Designing an antibody Fv against a Bacillales DUF4183 domain

This site on the DUF4183 domain-containing protein from Bacillales posed a problem of mixed chemistry. Acidic and basic side chains lay close to aromatic and aliphatic ones, so a binder had to cover nonpolar surface without stranding charged groups away from water. Every structure and binding effect described here was calculated, and none was measured.

The target sequence: MLSSPLLLAPTPPTSEIRIVPPRAVTIQEYYTESDGRKKIFTEKDGVAGYGEQKIVDPSEVSYTNLFINGVLQLRTHYEIQQGKLILNTVDAPLRGAPIILQMIKF

The starting Fv: VH: EVQLLESGGGLVQPGGSLRLSCAASGLDKSPQLMTWVRQAPGKGLEWVSGIGALGANTYYADSVKGRFTISRDNSKNTLYLQMNSLRAEDTAVYYCAKTTSESSGYAYWGQGTLVTVSS VL: DIQMTQSPSSLSASVGDRVTITCRSSQGVSNDLAWYQQKPEKAPQSLIYAASNRQSGVPSRFSGSGSGTDFTLTISNLQPEDFATYYCQQSGYDTDTFGGGTKVEIK

Backbone model:
Amino acid sequence: MLSSPLLLAPTPPTSEIRIVPPRAVTIQEYYTESDGRKKIFTEKDGVAGYGEQKIVDPSEVSYTNLFINGVLQLRTHYEIQQGKLILNTVDAPLRGAPIILQMIKF
Amino acid sequence: EVQLLESGGGLVQPGGSLRLSCAASGLDKSPQLMTWVRQAPGKGLEWVSGIGALGANTYYADSVKGRFTISRDNSKNTLYLQMNSLRAEDTAVYYCAKTTSESSGYAYWGQGTLVTVSS
Amino acid sequence: DIQMTQSPSSLSASVGDRVTITCRSSQGVSNDLAWYQQKPEKAPQSLIYAASNRQSGVPSRFSGSGSGTDFTLTISNLQPEDFATYYCQQSGYDTDTFGGGTKVEIK
Repeated sequence: MLSSPLLLAPTPPTSEIRIVPPRAVTIQEYYTESDGRKKIFTEKDGVAGYGEQKIVDPSEVSYTNLFINGVLQLRTHYEIQQGKLILNTVDAPLRGAPIILQMIKF
Repeated sequence: EVQLLESGGGLVQPGGSLRLSCAASGLDKSPQLMTWVRQAPGKGLEWVSGIGALGANTYYADSVKGRFTISRDNSKNTLYLQMNSLRAEDTAVYYCAKTTSESSGYAYWGQGTLVTVSS
Repeated sequence: DIQMTQSPSSLSASVGDRVTITCRSSQGVSNDLAWYQQKPEKAPQSLIYAASNRQSGVPSRFSGSGSGTDFTLTISNLQPEDFATYYCQQSGYDTDTFGGGTKVEIK
């Protein structure tokens, strides 16, 4: 693709311009809201209007963050299975508190 | 700073309906639990209704169940209270209130809007 | 709805006094109890949440204590701006019941 006048010229053999695309980072978010009693949340508990509300297989996830009422939770306080978020706390979150799970894939 | 502003109060006959709004503005932008609290003239505070941060769960005092409906529109940062089948005992100043991510207390309150139910 | 019994309903005190207001719930609420101050013709203001935590900006002369069913608000070294009505509120269940209020008046 030449923008200049075309001339008879030997070009270097094969111009192997390799464009390395930026690494894609995929962030999926699952949004639910505490009723003050539940400690196990499924995709049915996801709030409509906040995207797909999938909870992916942990084997497909590089990293997770869980926010309950805006507070980042320790990894020992929860576990994830495909379609499930399970809280390992003594008490359920305060009723009405937002629960946001970020699933990050590199 | 978060500011809450109620509107929609007024005079209504018994059996009538009224819709209250609470517009939220300011720097605290995360959704949190919001509530309606009322105070009849010369009386104490009475909790009326609450709604979770994402609008998924609603809660009502027994005195208003079946007659009042709380809702919210987070794209407009607005809380609503639809009041049907109003009675004289619903006469009160209605406050909206909000928690924060840092505390479970109702840290932010509006100025109130007066609802009067009278023939 | 859970019942919240607040006492006394009113009290008279002087500047500098220590006052104590009690709140009792009909069922255990753990530490899910808050205290509010309301001055005449104003909206309430949060003082204490989770039984004992002071809200941001609240003077240290306000302290809350208790758990379960019996709770106390203490105001040490009462100031002129502290003459107001005080309410407790439980949030341990699906409703957020208020106590009947305590009016603190100047002696």

The prefixes H: and L: mark the antibody's heavy and light chains, each numbered sequentially, and unprefixed residues belong to the target. At the start, CDR-H2 lay against the strands carrying E33 and P98, while CDR-L3 faced R37 and R95. Each step was compared with the template, the best design up to that point.

1. The first step combined H:Q32G, in CDR-H1, with H:A56V, in CDR-H2. The glutamine had grazed N69, and the alanine had rested against E33 and hydrogen-bonded to it through its backbone. The pair brought a large predicted loss and was dropped. The complex could not be modelled reliably, leaving no contacts to interpret and no way to separate the replacements.

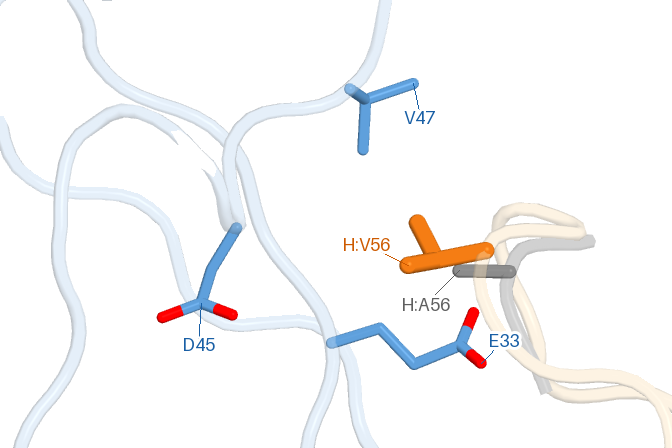
H:A56V near E33, D45 and V47, with the old side chain in gray, the new one in orange and target residues in blue. Dashes in these pictures mark polar contacts in a single prediction; the text goes by what most predictions agree on, which may be fewer bonds.

2. L:Y93E replaced a CDR-L3 tyrosine whose backbone bonded to R95. It was predicted to improve binding and entered the template. The backbone bond persisted, and H:L33 now touched R95. An acid might suit this arginine-bearing surface, but no new salt bridge appeared, and the contacts did not clearly explain the gain.

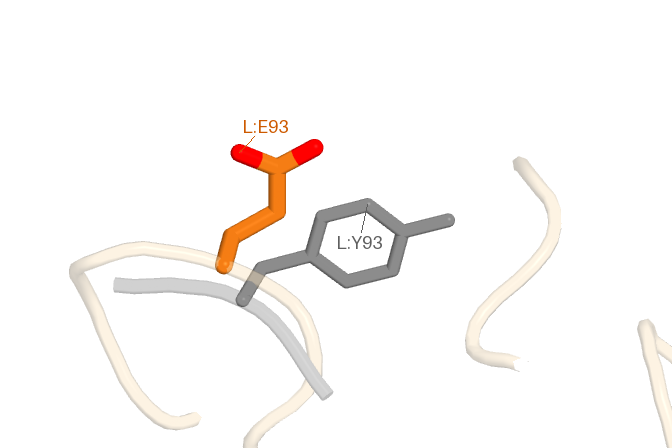
L:Y93E, with no target residue near enough to be drawn.

3. Next came H:L54F, at a CDR-H2 leucine nestled among Y31, T32, E33, V47, Y50 and P98. The result was a better predicted binder and became the template. Phenylalanine kept the backbone bond to E33 and all the packing except that against E33. Its broad ring probably fitted the tyrosines, valine and proline more fully. Elsewhere, H:N57 reached D35 and L:E93 formed a salt bridge with R37, while H:L33 left R95.

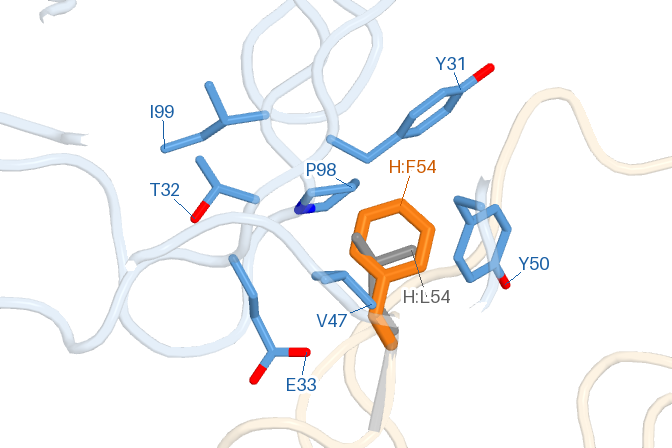
H:L54F among Y31, T32, E33, V47, Y50 and P98.

4. H:N57V removed a CDR-H2 asparagine that bonded to E33 through both backbone and side chain, bonded to the S34 backbone and touched D35. It was predicted to impair binding severely and was discarded. Valine still lay against E33 and kept the backbone bond, but lost the other interactions. This acidic edge apparently needed a side-chain hydrogen bond donor.

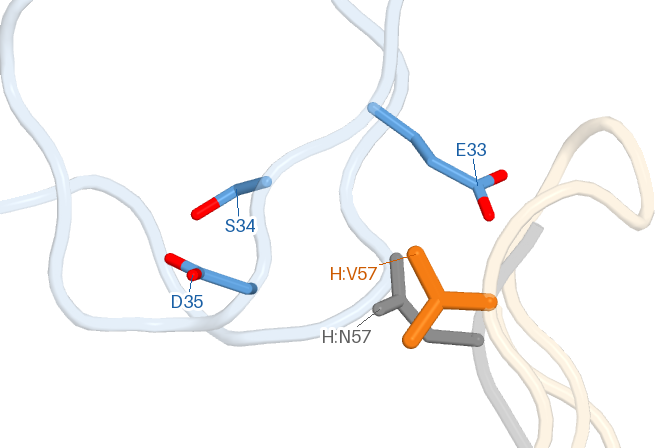
H:N57V beside E33, S34 and D35.

5. H:N57R changed the same asparagine, together with L:D96Q, at a CDR-L3 aspartate paired with R95. This made a poorer predicted binder, so the template stood. Arginine touched E33 and D35 but lacked the side-chain hydrogen bonds and approached the like-charged K38. Glutamine found no stable partner. L:D94 took up a salt bridge with R95, while L:E93 lost its bridge to R37. Either replacement could have been responsible.

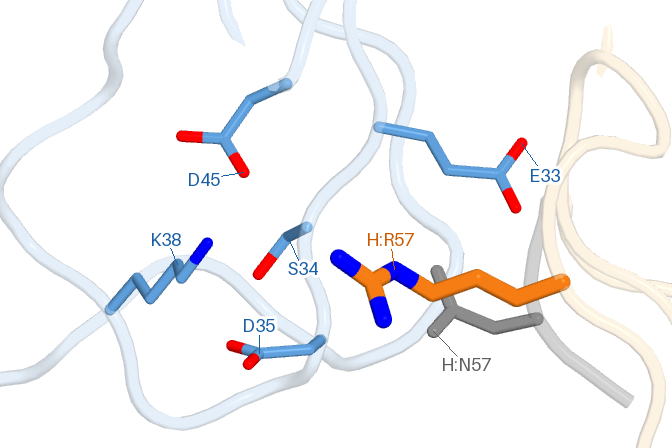
H:N57R near E33, S34, D35 and K38.

6. L:T95Y enlarged a CDR-L3 threonine that only brushed R95. Predicted binding was essentially unchanged, and threonine stayed. The tyrosine made equally little contact, suggesting that this position offered extra bulk little to work with.

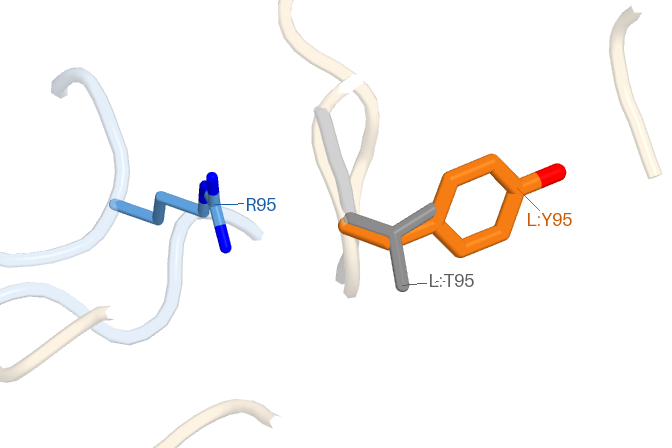
L:T95Y beside R95.

7. H:A56N and H:N57Q changed the alanine resting on E33 and the asparagine bonded to E33 and S34. The outcome was a predicted loss, and neither was retained. The new asparagine merely reproduced the alanine's contacts. Glutamine touched E33 and D35 without the side-chain hydrogen bonds, perhaps because an extra methylene misplaced its amide, although its effect was not isolated.

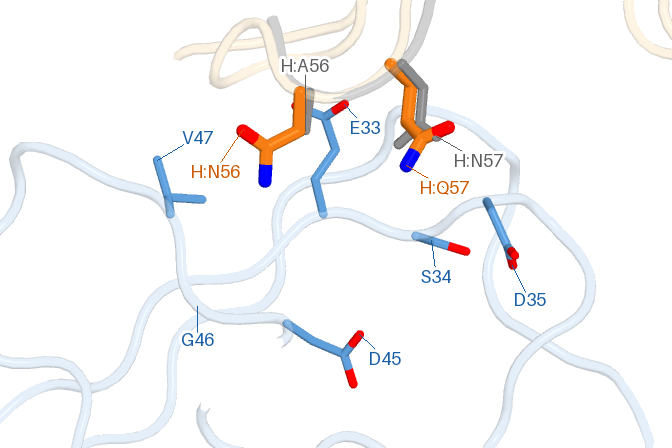
H:A56N and H:N57Q near E33, S34, D35 and V47.

8. The same two residues on the E33 edge were changed again, with H:A56L and H:N57H. Together they were predicted to improve binding, and both joined the template. Leucine extended the packing to T32 and V47. Histidine gave up the S34 bond but kept a side-chain hydrogen bond to E33 and lay against E33 and D35. Wider nonpolar coverage beside a preserved polar anchor was a plausible reason, with the credit belonging to the pair.

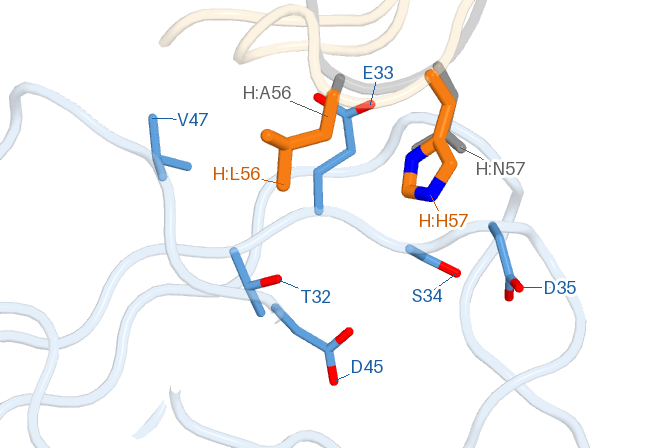
H:A56L and H:N57H near T32, E33, D35 and V47.

9. L:E93Y restored the original tyrosine where glutamate now paired with R37, and L:T95V replaced the threonine at the fringe of R95. The design was about as good a predicted binder as the template, which was kept. Tyrosine traded the salt bridge for a backbone bond to R95, and valine had no lasting contact. The bridge seemed dispensable in this setting.

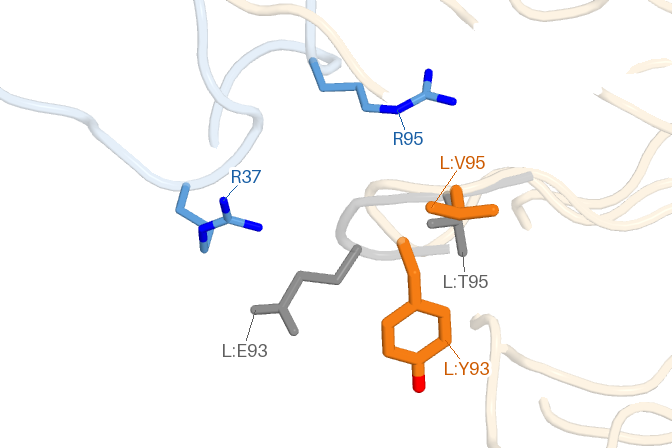
L:E93Y and L:T95V with R37 and R95.

10. H:Q32T shortened the CDR-H1 glutamine, which by then hydrogen-bonded to N69. There was no appreciable predicted gain or loss, and glutamine remained. Threonine only skimmed N69, so that hydrogen bond probably contributed little.

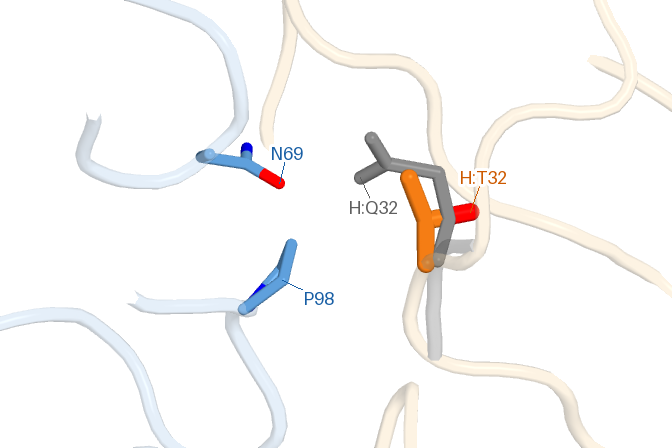
H:Q32T near N69 and P98.

11. H:G52R put a long, charged side chain on a CDR-H2 glycine in faint contact with E33 and G96. It was a far poorer predicted binder and was set aside. No dependable arrangement of the complex emerged. Arginine might have complemented E33 in charge, but there was probably no room for it where the loop approached the target.

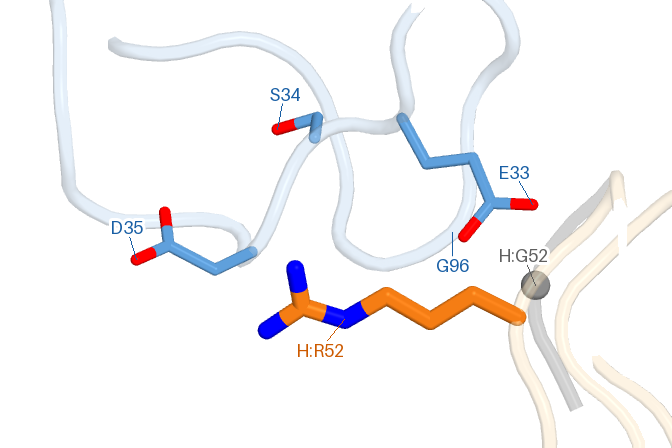
H:G52R near E33, D35 and G96.

12. L:E93Q neutralized the glutamate that lay against R37 and formed a salt bridge with it. Predicted binding held about level, so the template was unchanged. Glutamine kept the packing without the bridge, again suggesting that this charge was optional.

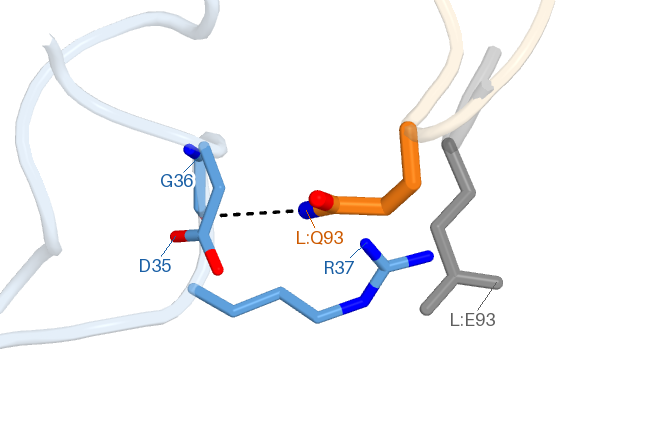
L:E93Q near D35, G36 and R37.

13. H:A53S and H:Y59R both fell in CDR-H2. The alanine had touched P98 and made backbone bonds to E33 and G96, and the tyrosine had leaned on R95. A large predicted loss followed, and both were rejected. Serine kept its predecessor's contacts and added a bond to the G96 backbone. Arginine placed a positive charge against R95, and L:D94 lost its links to R37 and R95. Repulsion was the likelier cause, though serine could not be cleared.

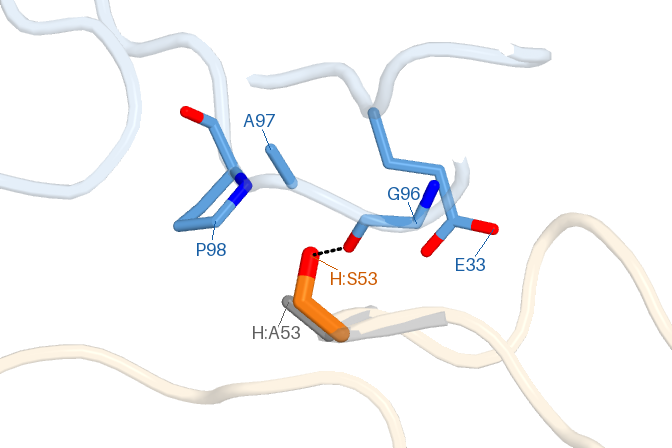
H:A53S beside E33, G96, A97 and P98.

14. H:L56H replaced the leucine covering T32, E33 and V47, while H:Y106D replaced a CDR-H3 tyrosine that just reached R95. The combination was predicted to impair binding greatly and went no further. With the binder's placement uncertain, contacts offered no explanation, and the loss could not be assigned to either change.

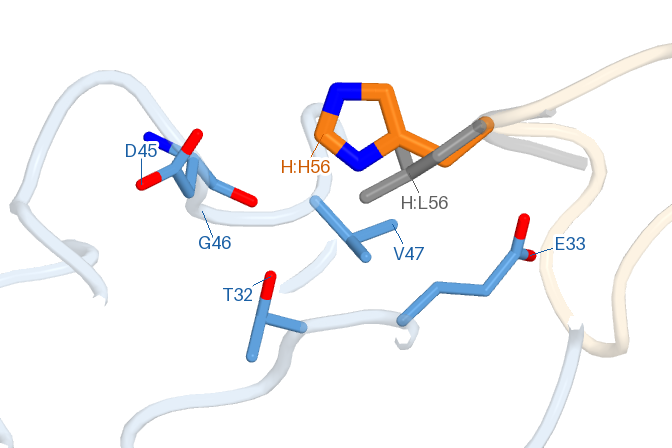
H:L56H near T32, E33, D45 and V47.

15. H:L56E changed that leucine again, alongside L:E93W at the glutamate paired with R37. This was a much poorer predicted binder, and the template stayed. The new glutamate lay against E33 and V47 but lost T32, while tryptophan exchanged the R37 contacts for a backbone bond to R95. Since L:93 had tolerated other residues, an acid pressed against E33 was the more plausible cause, though it was not tested alone.

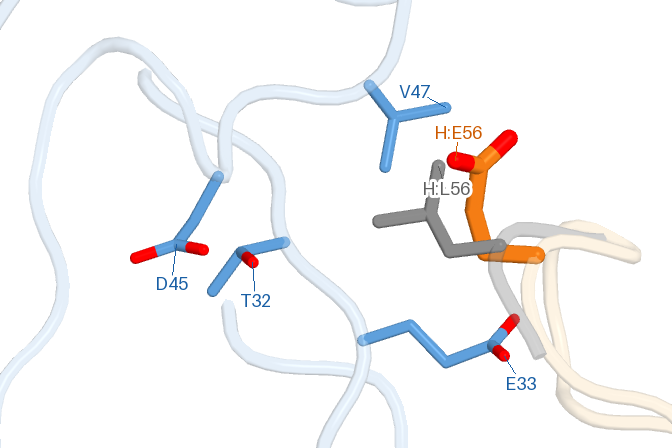
H:L56E near T32, E33, D45 and V47.

16. H:G52P and L:T95S changed the glycine close to E33 and G96 and the threonine grazing R95. The predicted loss was large, and neither was adopted. Serine remained peripheral, while proline pressed against E33 and G96. H:S101 gained a backbone bond to N69, but H:A53 lost its backbone bond to E33 and H:H57 lost its side-chain hold on it. Proline probably crowded or reshaped the loop, in keeping with the arginine result at H:52.

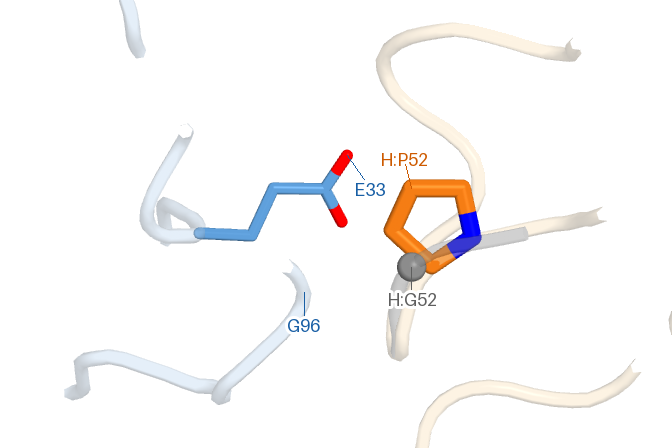
H:G52P beside E33 and G96.

The best design came from step 8 and carried L:Y93E, H:L54F, H:A56L and H:N57H. It was a far better predicted binder than the starting Fv, with a confidently modelled interface.

Its sequence: VH: EVQLLESGGGLVQPGGSLRLSCAASGLDKSPQLMTWVRQAPGKGLEWVSGIGAFGLHTYYADSVKGRFTISRDNSKNTLYLQMNSLRAEDTAVYYCAKTTSESSGYAYWGQGTLVTVSS VL: DIQMTQSPSSLSASVGDRVTITCRSSQGVSNDLAWYQQKPEKAPQSLIYAASNRQSGVPSRFSGSGSGTDFTLTISNLQPEDFATYYCQQSGEDTDTFGGGTKVEIK

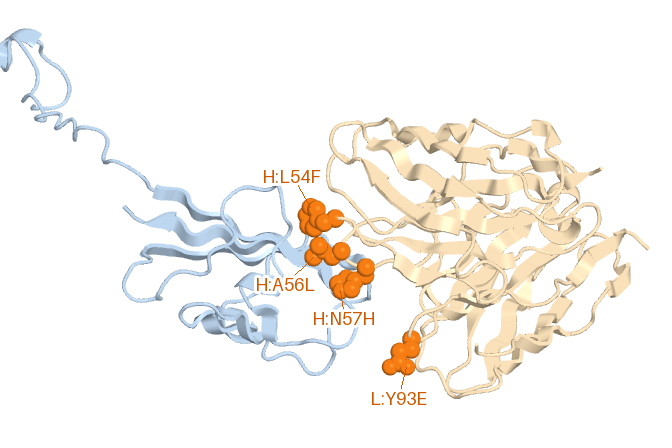
The final complex, with the target in pale blue, the binder in pale orange and side chains that differ from the start as orange spheres.

For this target, the predictions favored a CDR-H2 loop that gripped E33 with backbone hydrogen bonds from H:53 through H:57, with glycine at H:52 and H:A53 against G96 and P98. They favored an aromatic ring at H:54 for the patch around Y31, V47, Y50 and P98. Leucine at H:56, covering T32 and V47, did best alongside histidine at H:57, where a side chain able to hydrogen-bond to E33, as asparagine also did, appeared important.

On the basic side, the favored design set H:Y59 against R95, with acids at L:94 and L:96 pairing with R37 and R95. Glutamate at L:93 brought an early predicted gain but later proved replaceable, and L:95 accepted varied residues, as H:32 accepted threonine. The predictions argued against bulk at H:52 and valine at H:57 and, less firmly because those replacements came in pairs, against an acid at H:56 or a positive charge facing R95 or K38.